# Designing a minibinder against YtxJ

The target is the bacillithiol system protein YtxJ from Robiginitalea, or possibly one domain of it.

Target sequence: MKLGSLFKSGRGDKPVFPWKPLNQEEQLEQLLQDSADRPQVVFKHSTRCGISSMMLRRFENIWINEEGADFYYLDLISFRGLSAMIADKSGVRHESPQVLIFENGQVKAVASHSAIGELSL

Starting minibinder sequence: GEEEELSQEELEEEAREQVEKHREFVESLKERGLRTEIKKEFAREAKAQAKNLKAAYRKLPDSENKKRFLRSLSKIINEAEKLISQ

The two are predicted to dock like this:
């Protein structure tokens, strides 16, 4: 059975959003360091969840012109260990979908579920 | 990602996660601070997705977990409908 493919968003071509895939431990350390100079935004995305896909699309539309931050997406299906590390290092309970904004090595803002639509720098 | 094939156990774990995420999302719509029209818009989307999940999960082999998923999705649909209506 291929239930996973039933949950892919109704895909067409999407606007090119400047996502950096977050898939390695050292990237997490680097983004925390970089957050001293520029906000680092991490979008935790479940690629097989329609709710997560809906919120990702809304986030992309709202933030497409933001040039003052770096944007990472974390594929929660593929990289559960990184999600656990983020929760451990940030003290923020894992939720999905969830966005964290890091500044100066610390969590400045968190939004989960529908609150992602109201998030700003 | 595409998967070539998932076992029933894997499909049920995925279904459990999907049901939980939809339940949490609908609960989040009850938070103070969302404008009514935005809340209703999100509730309509969540209802539509929960209905699609019900249709998909009806195709799972029969199990106690399948019954639980379908019941939970019915509750989610009902809660979303309450938000849409008032």
């Amino acid at each position: 059975m291929k239930l996973g493919s039933l949950f892919k968003s109704g895909r067409g071509d999407k606007p090119v959003f400047p996502w950096k895939p977050l898939n390695q431990e050292e990237q997490l350390e680097q983004l925390l360091q970089d957050s001293a100079d520029r906000p680092q935004v991490v979008f935790k995305h479940s690629t097989r969840c329609g709710i997560s896909s809906m919120m990702l699309r809304r986030f992309e539309n709202i933030w497409i012109n933001e040039e003052g931050a770096d944007f990472y997406y974390l594929d929660l299906i593929s990289f559960r260990g990184l999600s656990a590390m983020i929760a451990d290092k940030s003290g923020v309970r894992h939720e999905s979908p969830q966005v964290l904004i890091f500044e100066n090595g610390q969590v400045k803002a968190v939004a989960s579920h529908s609150a992602i639509g109201e998030l700003s720098l | 990602g595409e998967e070539e094939e998932l076992s029933q156990e894997e499909l049920e774990e995925e279904a459990r996660e999907q049901v939980e995420k939809h339940r949490e999302f609908v609960e989040s719509l009850k938070e103070r601070g969302l404008r009514t029209e935005i809340k209703k818009e999100f509730a309509r989307e969540a209802k539509a997705q929960a209905k699609n999940l019900k249709a998909a999960y009806r195709k799972l082999p029969d199990s106690e977990n399948k019954k639980r998923f379908l019941r939970s999705l019915s509750k989610i649909i009902n809660e979303a409908e309450k938000l849409i209506s008032q």

All structures and outcomes here are computational predictions, not experimental measurements.

## The binder's first helix and loops

Design 1. The starting binder is the first template, meaning the best design so far. What does Ser28Leu, in its first helix, do?

Result: The calculation disfavors it. Neither version has a reliable placement on the target, so contacts cannot explain the difference.

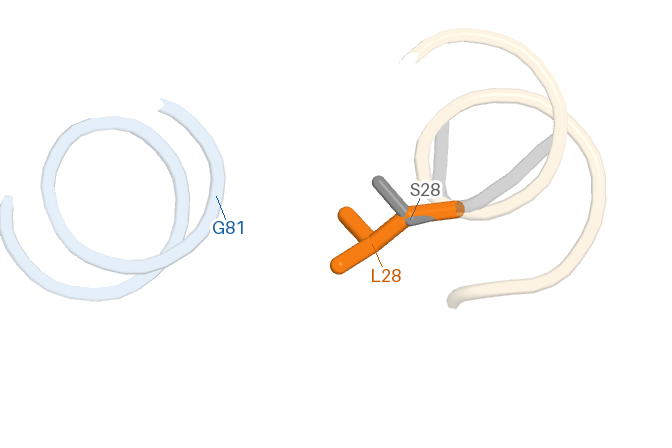
Ser28Leu near target Gly81, with the old binder overlaid on the new pose: old side chain gray, new one orange, target residues blue. Each close-up shows one of several predicted models, with close polar atoms joined by dashes; a bond that most other predictions lack is treated as absent in the text.

Design 2. How do the loop mutations Glu4Trp and Leu60Phe compare with the template?

Result: They are predicted to impair binding. With both aromatic side chains added, the binder's position remains uncertain, and the cause of the decline is unclear.

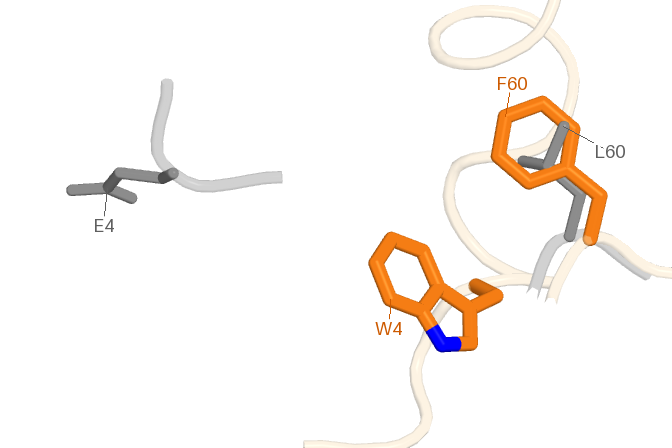
Glu4Trp and Leu60Phe, with the old binder overlaid on the new pose and no target residue near enough to draw.

Design 3. What happens with Lys21Ser and Glu24Lys in helix 1?

Result: The pair is predicted to improve binding and becomes the template. A credible complex now emerges. Binder Ser21 hydrogen bonds to the backbone of target Ser96, while Lys24 forms a salt bridge with target Glu95 and rests against His113. A small polar group plausibly suits the close backbone approach, and a positive charge suits Glu95, but neither mutation can be credited alone.

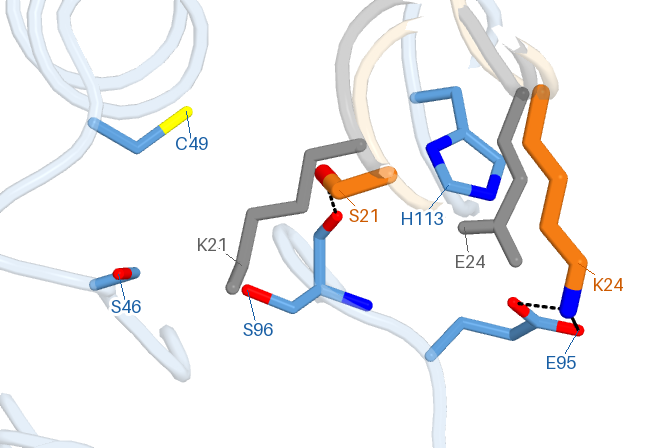
Lys21Ser and Glu24Lys with target Ser46, Cys49, Glu95, Ser96 and His113.

Design 4. How does Ser28Met fare alongside Arg32Gln, in the loop after helix 1?

Result: The calculation strongly disfavors them, and the binder no longer docks convincingly. In the template, Ser28 hydrogen bonds to both the side chain and backbone of target Ser114, while Arg32 touches target Ala115 and pairs with Glu118. Methionine lacks the hydroxyl and glutamine lacks the charge, so either loss could contribute.

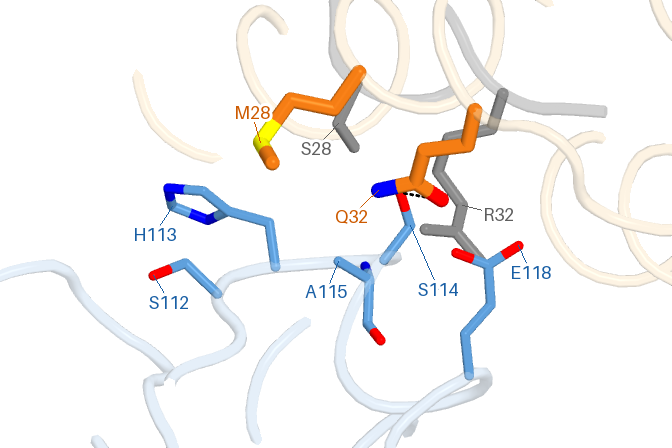
Ser28Met and Arg32Gln beside target Ser112, His113, Ser114, Ala115 and Glu118.

## Helix 2 and the connecting loop

Design 5. What is the effect of Gln49His in the binder's second helix?

Result: Binding is predicted to be impaired, and the placement becomes uncertain. Gln49 lies against target Gly50, where a stiff ring may fit less easily than a flexible amide side chain.

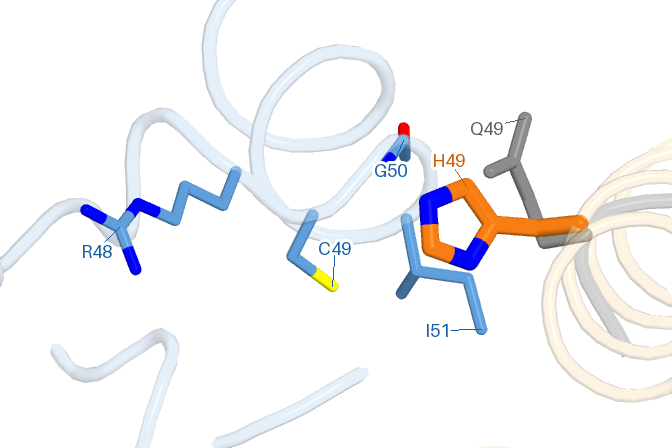
Gln49His, overlaid on the template's pose, with target Arg48, Cys49, Gly50 and Ile51.

Design 6. What does Arg32Ser do by itself?

Result: Predicted binding is essentially unchanged, and the template keeps Arg32. Serine gives up the Ala115 contact and the Glu118 salt bridge, only grazing target Ser114 and Glu118, while binder Leu29 gains contact with Ser114. The salt bridge seems dispensable, which points toward Ser28Met as the likelier problem in design 4.

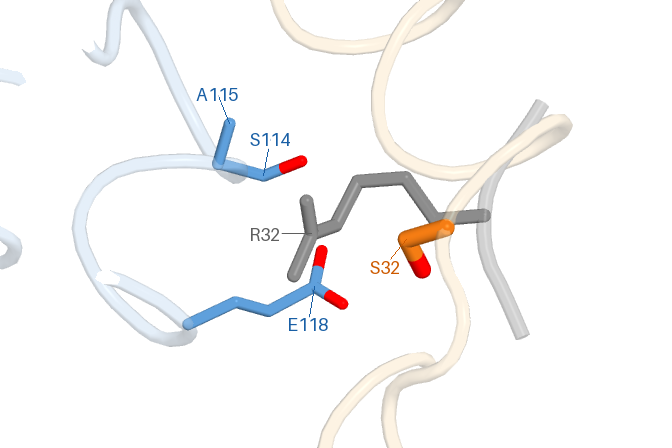
Arg32Ser near target Ser114, Ala115 and Glu118.

Design 7. What follows from Ser28Gly combined with Glu45Asp in helix 2?

Result: A large impairment of binding is predicted, with no dependable docking. Glycine removes the hydroxyl that engages target Ser114 and may destabilize helix 1. Aspartate shortens a side chain that leans on target Met54. Their separate effects are unknown.

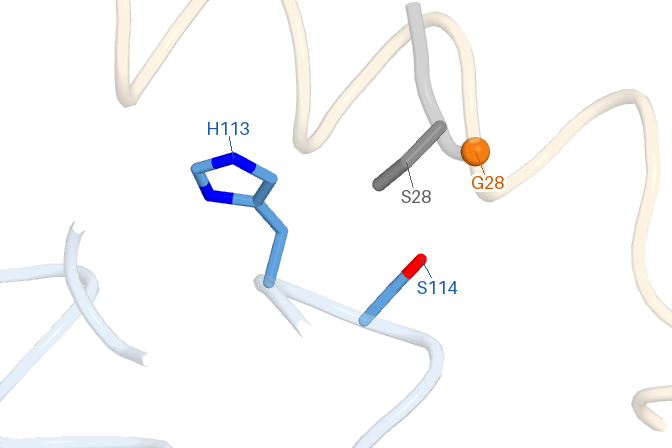
Ser28Gly beside target His113 and Ser114.

## Around target Ile51

Design 8. How does the calculation treat Phe25Leu in helix 1?

Result: It is heavily disfavored, and the complex becomes ill defined. Binder Phe25 nestles among target Ile51, Met54, Met55, His113 and Ser114. Leucine is also hydrophobic, but probably lacks the size and flat face needed to span this patch.

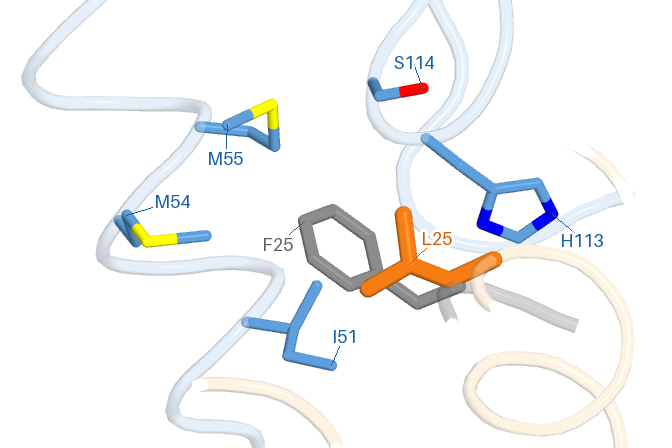
Phe25Leu among target Ile51, Met54, Met55, His113 and Ser114.

Design 9. What about Ala46Met in helix 2?

Result: This mutation is predicted to impair binding. Alanine only brushes target Ile51, whereas methionine settles against it. The added hydrophobic contact does not account for the decline.

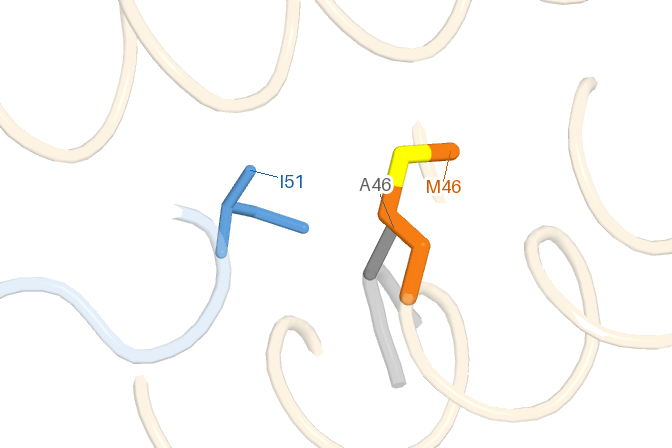
Ala46Met next to target Ile51.

## Around target His113 and Glu118

Design 10. How do Arg32Lys and Leu34Phe, both in the connecting loop, perform?

Result: Together they are disfavored by the calculation. Lysine keeps the positive charge but holds no lasting target contact, losing Ala115 and Glu118. Phe34 presses on target Ser114, which leucine hardly reached, and binder Glu14 gains contact with target Arg48. Since Arg32Ser loses the same salt bridge without penalty, these contacts offer no clear explanation.

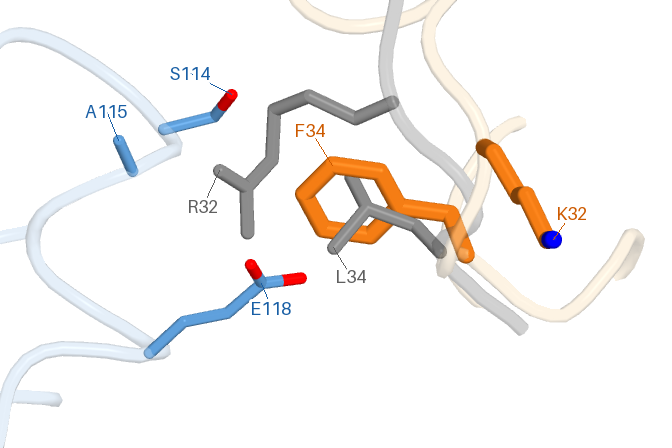
Arg32Lys and Leu34Phe with target Ser114, Ala115 and Glu118.

Design 11. What happens when Lys24Phe is paired with Ile38Phe in helix 2?

Result: The prediction is impaired binding. Phe24 still meets target His113 but cannot form the Glu95 salt bridge. Position 38 trades a faint contact with target Arg58 for packing against Glu118. Binder Gln49 gains a hydrogen bond to the backbone of target Ile51, while binder Arg32 and Phe42 lose their packing on target Ala115 and Met54, respectively. The missing charge is one plausible cause among several.

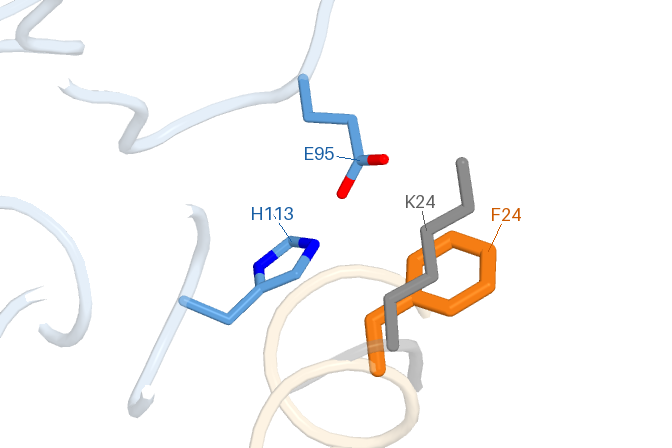
Lys24Phe beside target Glu95 and His113.

Design 12. What does Leu34Tyr do?

Result: It is favored by the calculation and joins the template. Where leucine skimmed target Ser114 and Glu118, tyrosine lies against both and Gly117, and hydrogen bonds to the backbones of Ser114 and Gly117. Binder Leu29 gains contact with Ser114 as Phe42 loses it, and the backbone of binder Gly33 hydrogen bonds to Glu118. A ring bearing a hydroxyl appears well matched to this exposed stretch of target backbone.

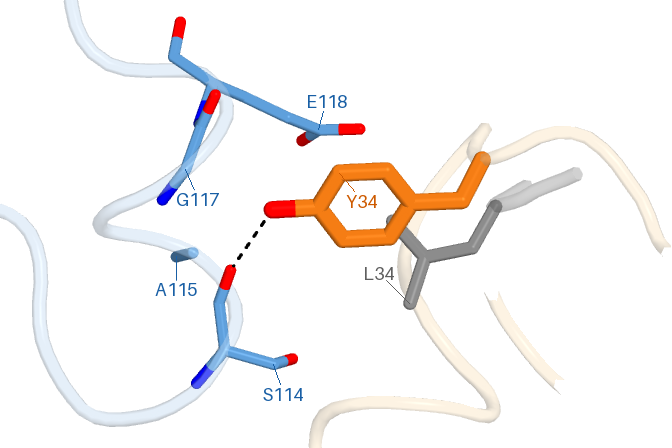
Leu34Tyr with target Ser114, Ala115, Gly117 and Glu118.

Design 13. How do Lys24His and Tyr34His compare with this template?

Result: They are predicted to impair binding severely. His24 keeps the contact with target His113 and no longer places a like charge near Arg93, but loses the Glu95 salt bridge. His34 touches and hydrogen bonds to target Ser114 and Glu118, yet lacks tyrosine's backbone bonds and its reach to Gly117.

Binder Leu29 also loses its packing on Ser114, Arg32 its packing on Glu118, and Gly33 its hydrogen bond. A new salt bridge from binder Glu41 to target Arg58 and renewed contact between Phe42 and Ser114 apparently do not compensate.

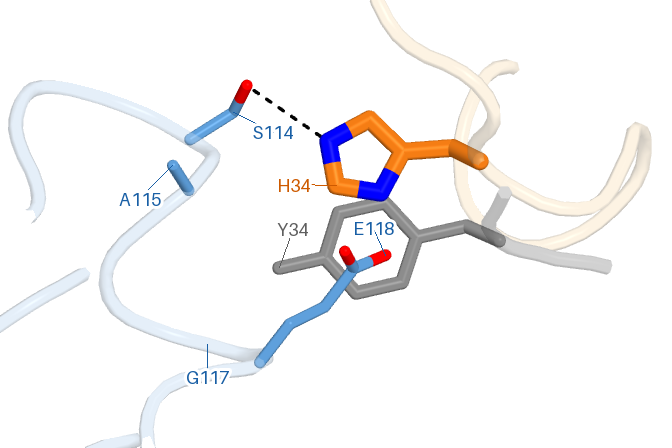
Tyr34His near target Ser114, Ala115, Gly117 and Glu118.

Design 14. What if Lys24His is combined with Glu45Val instead?

Result: The calculation disfavors this pair. His24 again retains target His113 without the Glu95 salt bridge, and Val45 touches target Met54 as glutamate did. The decline is smaller than in design 13, suggesting that Tyr34His adds harm there, although Lys24His is never tested alone.

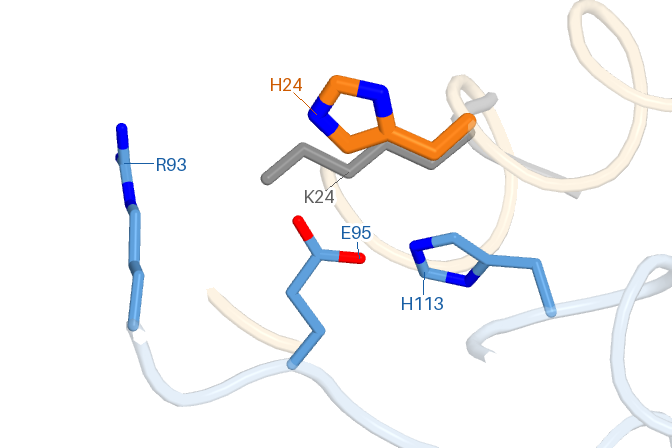
Lys24His with target Arg93, Glu95 and His113.

Design 15. What does Arg32Ser do with Tyr34 present?

Result: It is predicted to improve binding and is carried into the template. Arginine lay against target Ser114, Ala115 and Glu118 and formed the Glu118 salt bridge, whereas serine makes only glancing contact with Ser114 and Glu118. The contacts do not explain the gain. Because this mutation was neutral beside Leu34, a small neighbor may help Tyr34 settle.

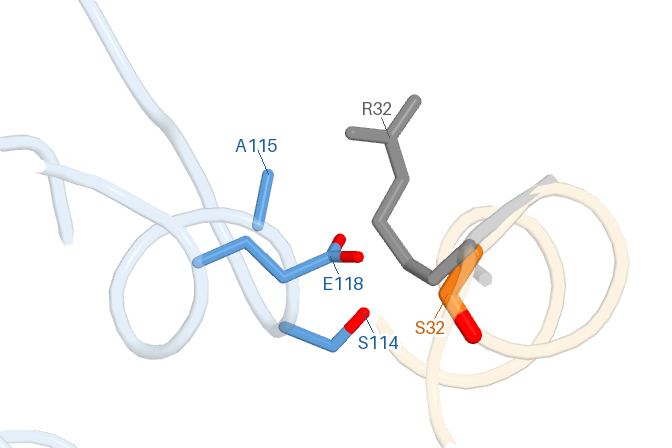
Arg32Ser beside target Ser114, Ala115 and Glu118.

## Helix 1 near target Arg80 and Ile51

Design 16. What is the effect of reversing a charge with Glu17Arg?

Result: The calculation is roughly indifferent, so Glu17 stays. Its salt bridge with target Arg80 gives way to two arginines lying against each other. That packing may offset the repulsion, or the original bridge may contribute little.

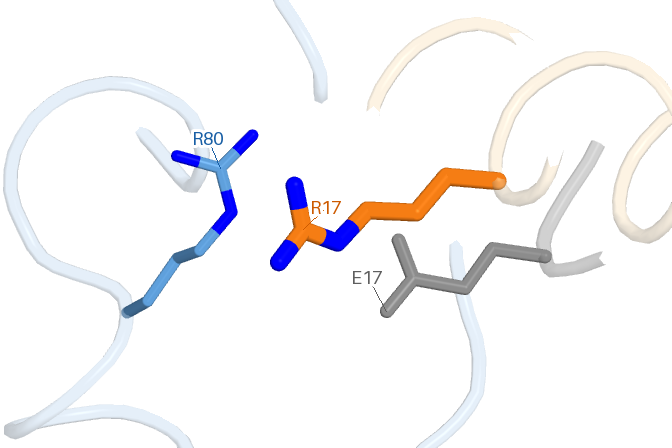
Glu17Arg next to target Arg80.

Design 17. How does His22Glu fare?

Result: The calculation strongly disfavors it and finds no trustworthy placement. Binder His22 rests on target Ile51, and a charged carboxylate is probably a poor substitute for a ring against that hydrophobic side chain.

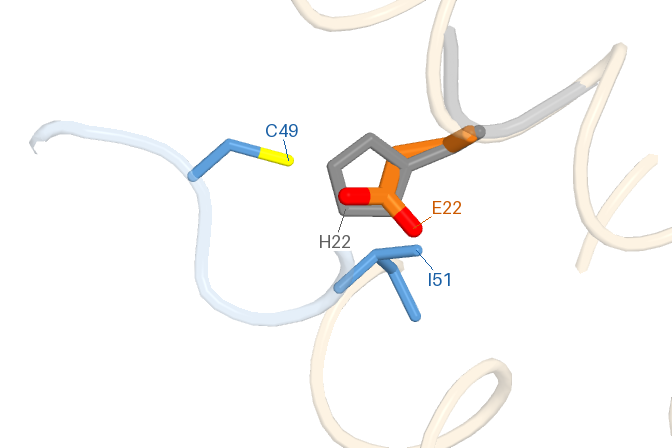
His22Glu, overlaid on the template's pose, with target Cys49 and Ile51.

## What YtxJ wants from a binder

The best overall is design 15, carrying Lys21Ser, Glu24Lys, Arg32Ser and Leu34Tyr. It has a confidently modelled interface and is predicted to bind far better than the start.

Final minibinder sequence: GEEEELSQEELEEEAREQVESHRKFVESLKESGYRTEIKKEFAREAKAQAKNLKAAYRKLPDSENKKRFLRSLSKIINEAEKLISQ

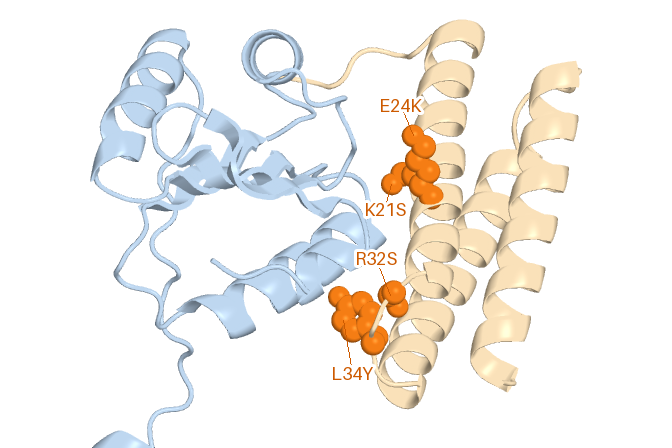
The final complex, with the target pale blue, the binder pale orange and side chains that differ from the start as orange spheres.

The predictions favor rings on the target's hydrophobic patch: binder Phe25 across Ile51, Met54 and Met55, and His22 against Ile51. Binder Phe42 also covers both methionines, though it is never mutated.

Around that patch, they favor hydrogen bonds to the target's backbone, from Tyr34 to Ser114 and Gly117, Ser28 to Ser114, and Ser21 to Ser96. A small serine at 32 is preferred to arginine once Tyr34 is present. Positively charged Lys24 appears to suit target Glu95, although the evidence for it and for Ser21 comes from paired mutations. Binder Glu14 and Gln18 engage target Arg48 but are untested, and the charge at 17 seems to matter little.

The calculations argue against leucine at 25, glutamate at 22, methionine at 46 and histidine at 49. Every design that replaces Ser28 or Lys24 is also disfavored. An extra contact or salt bridge does not by itself ensure better predicted binding.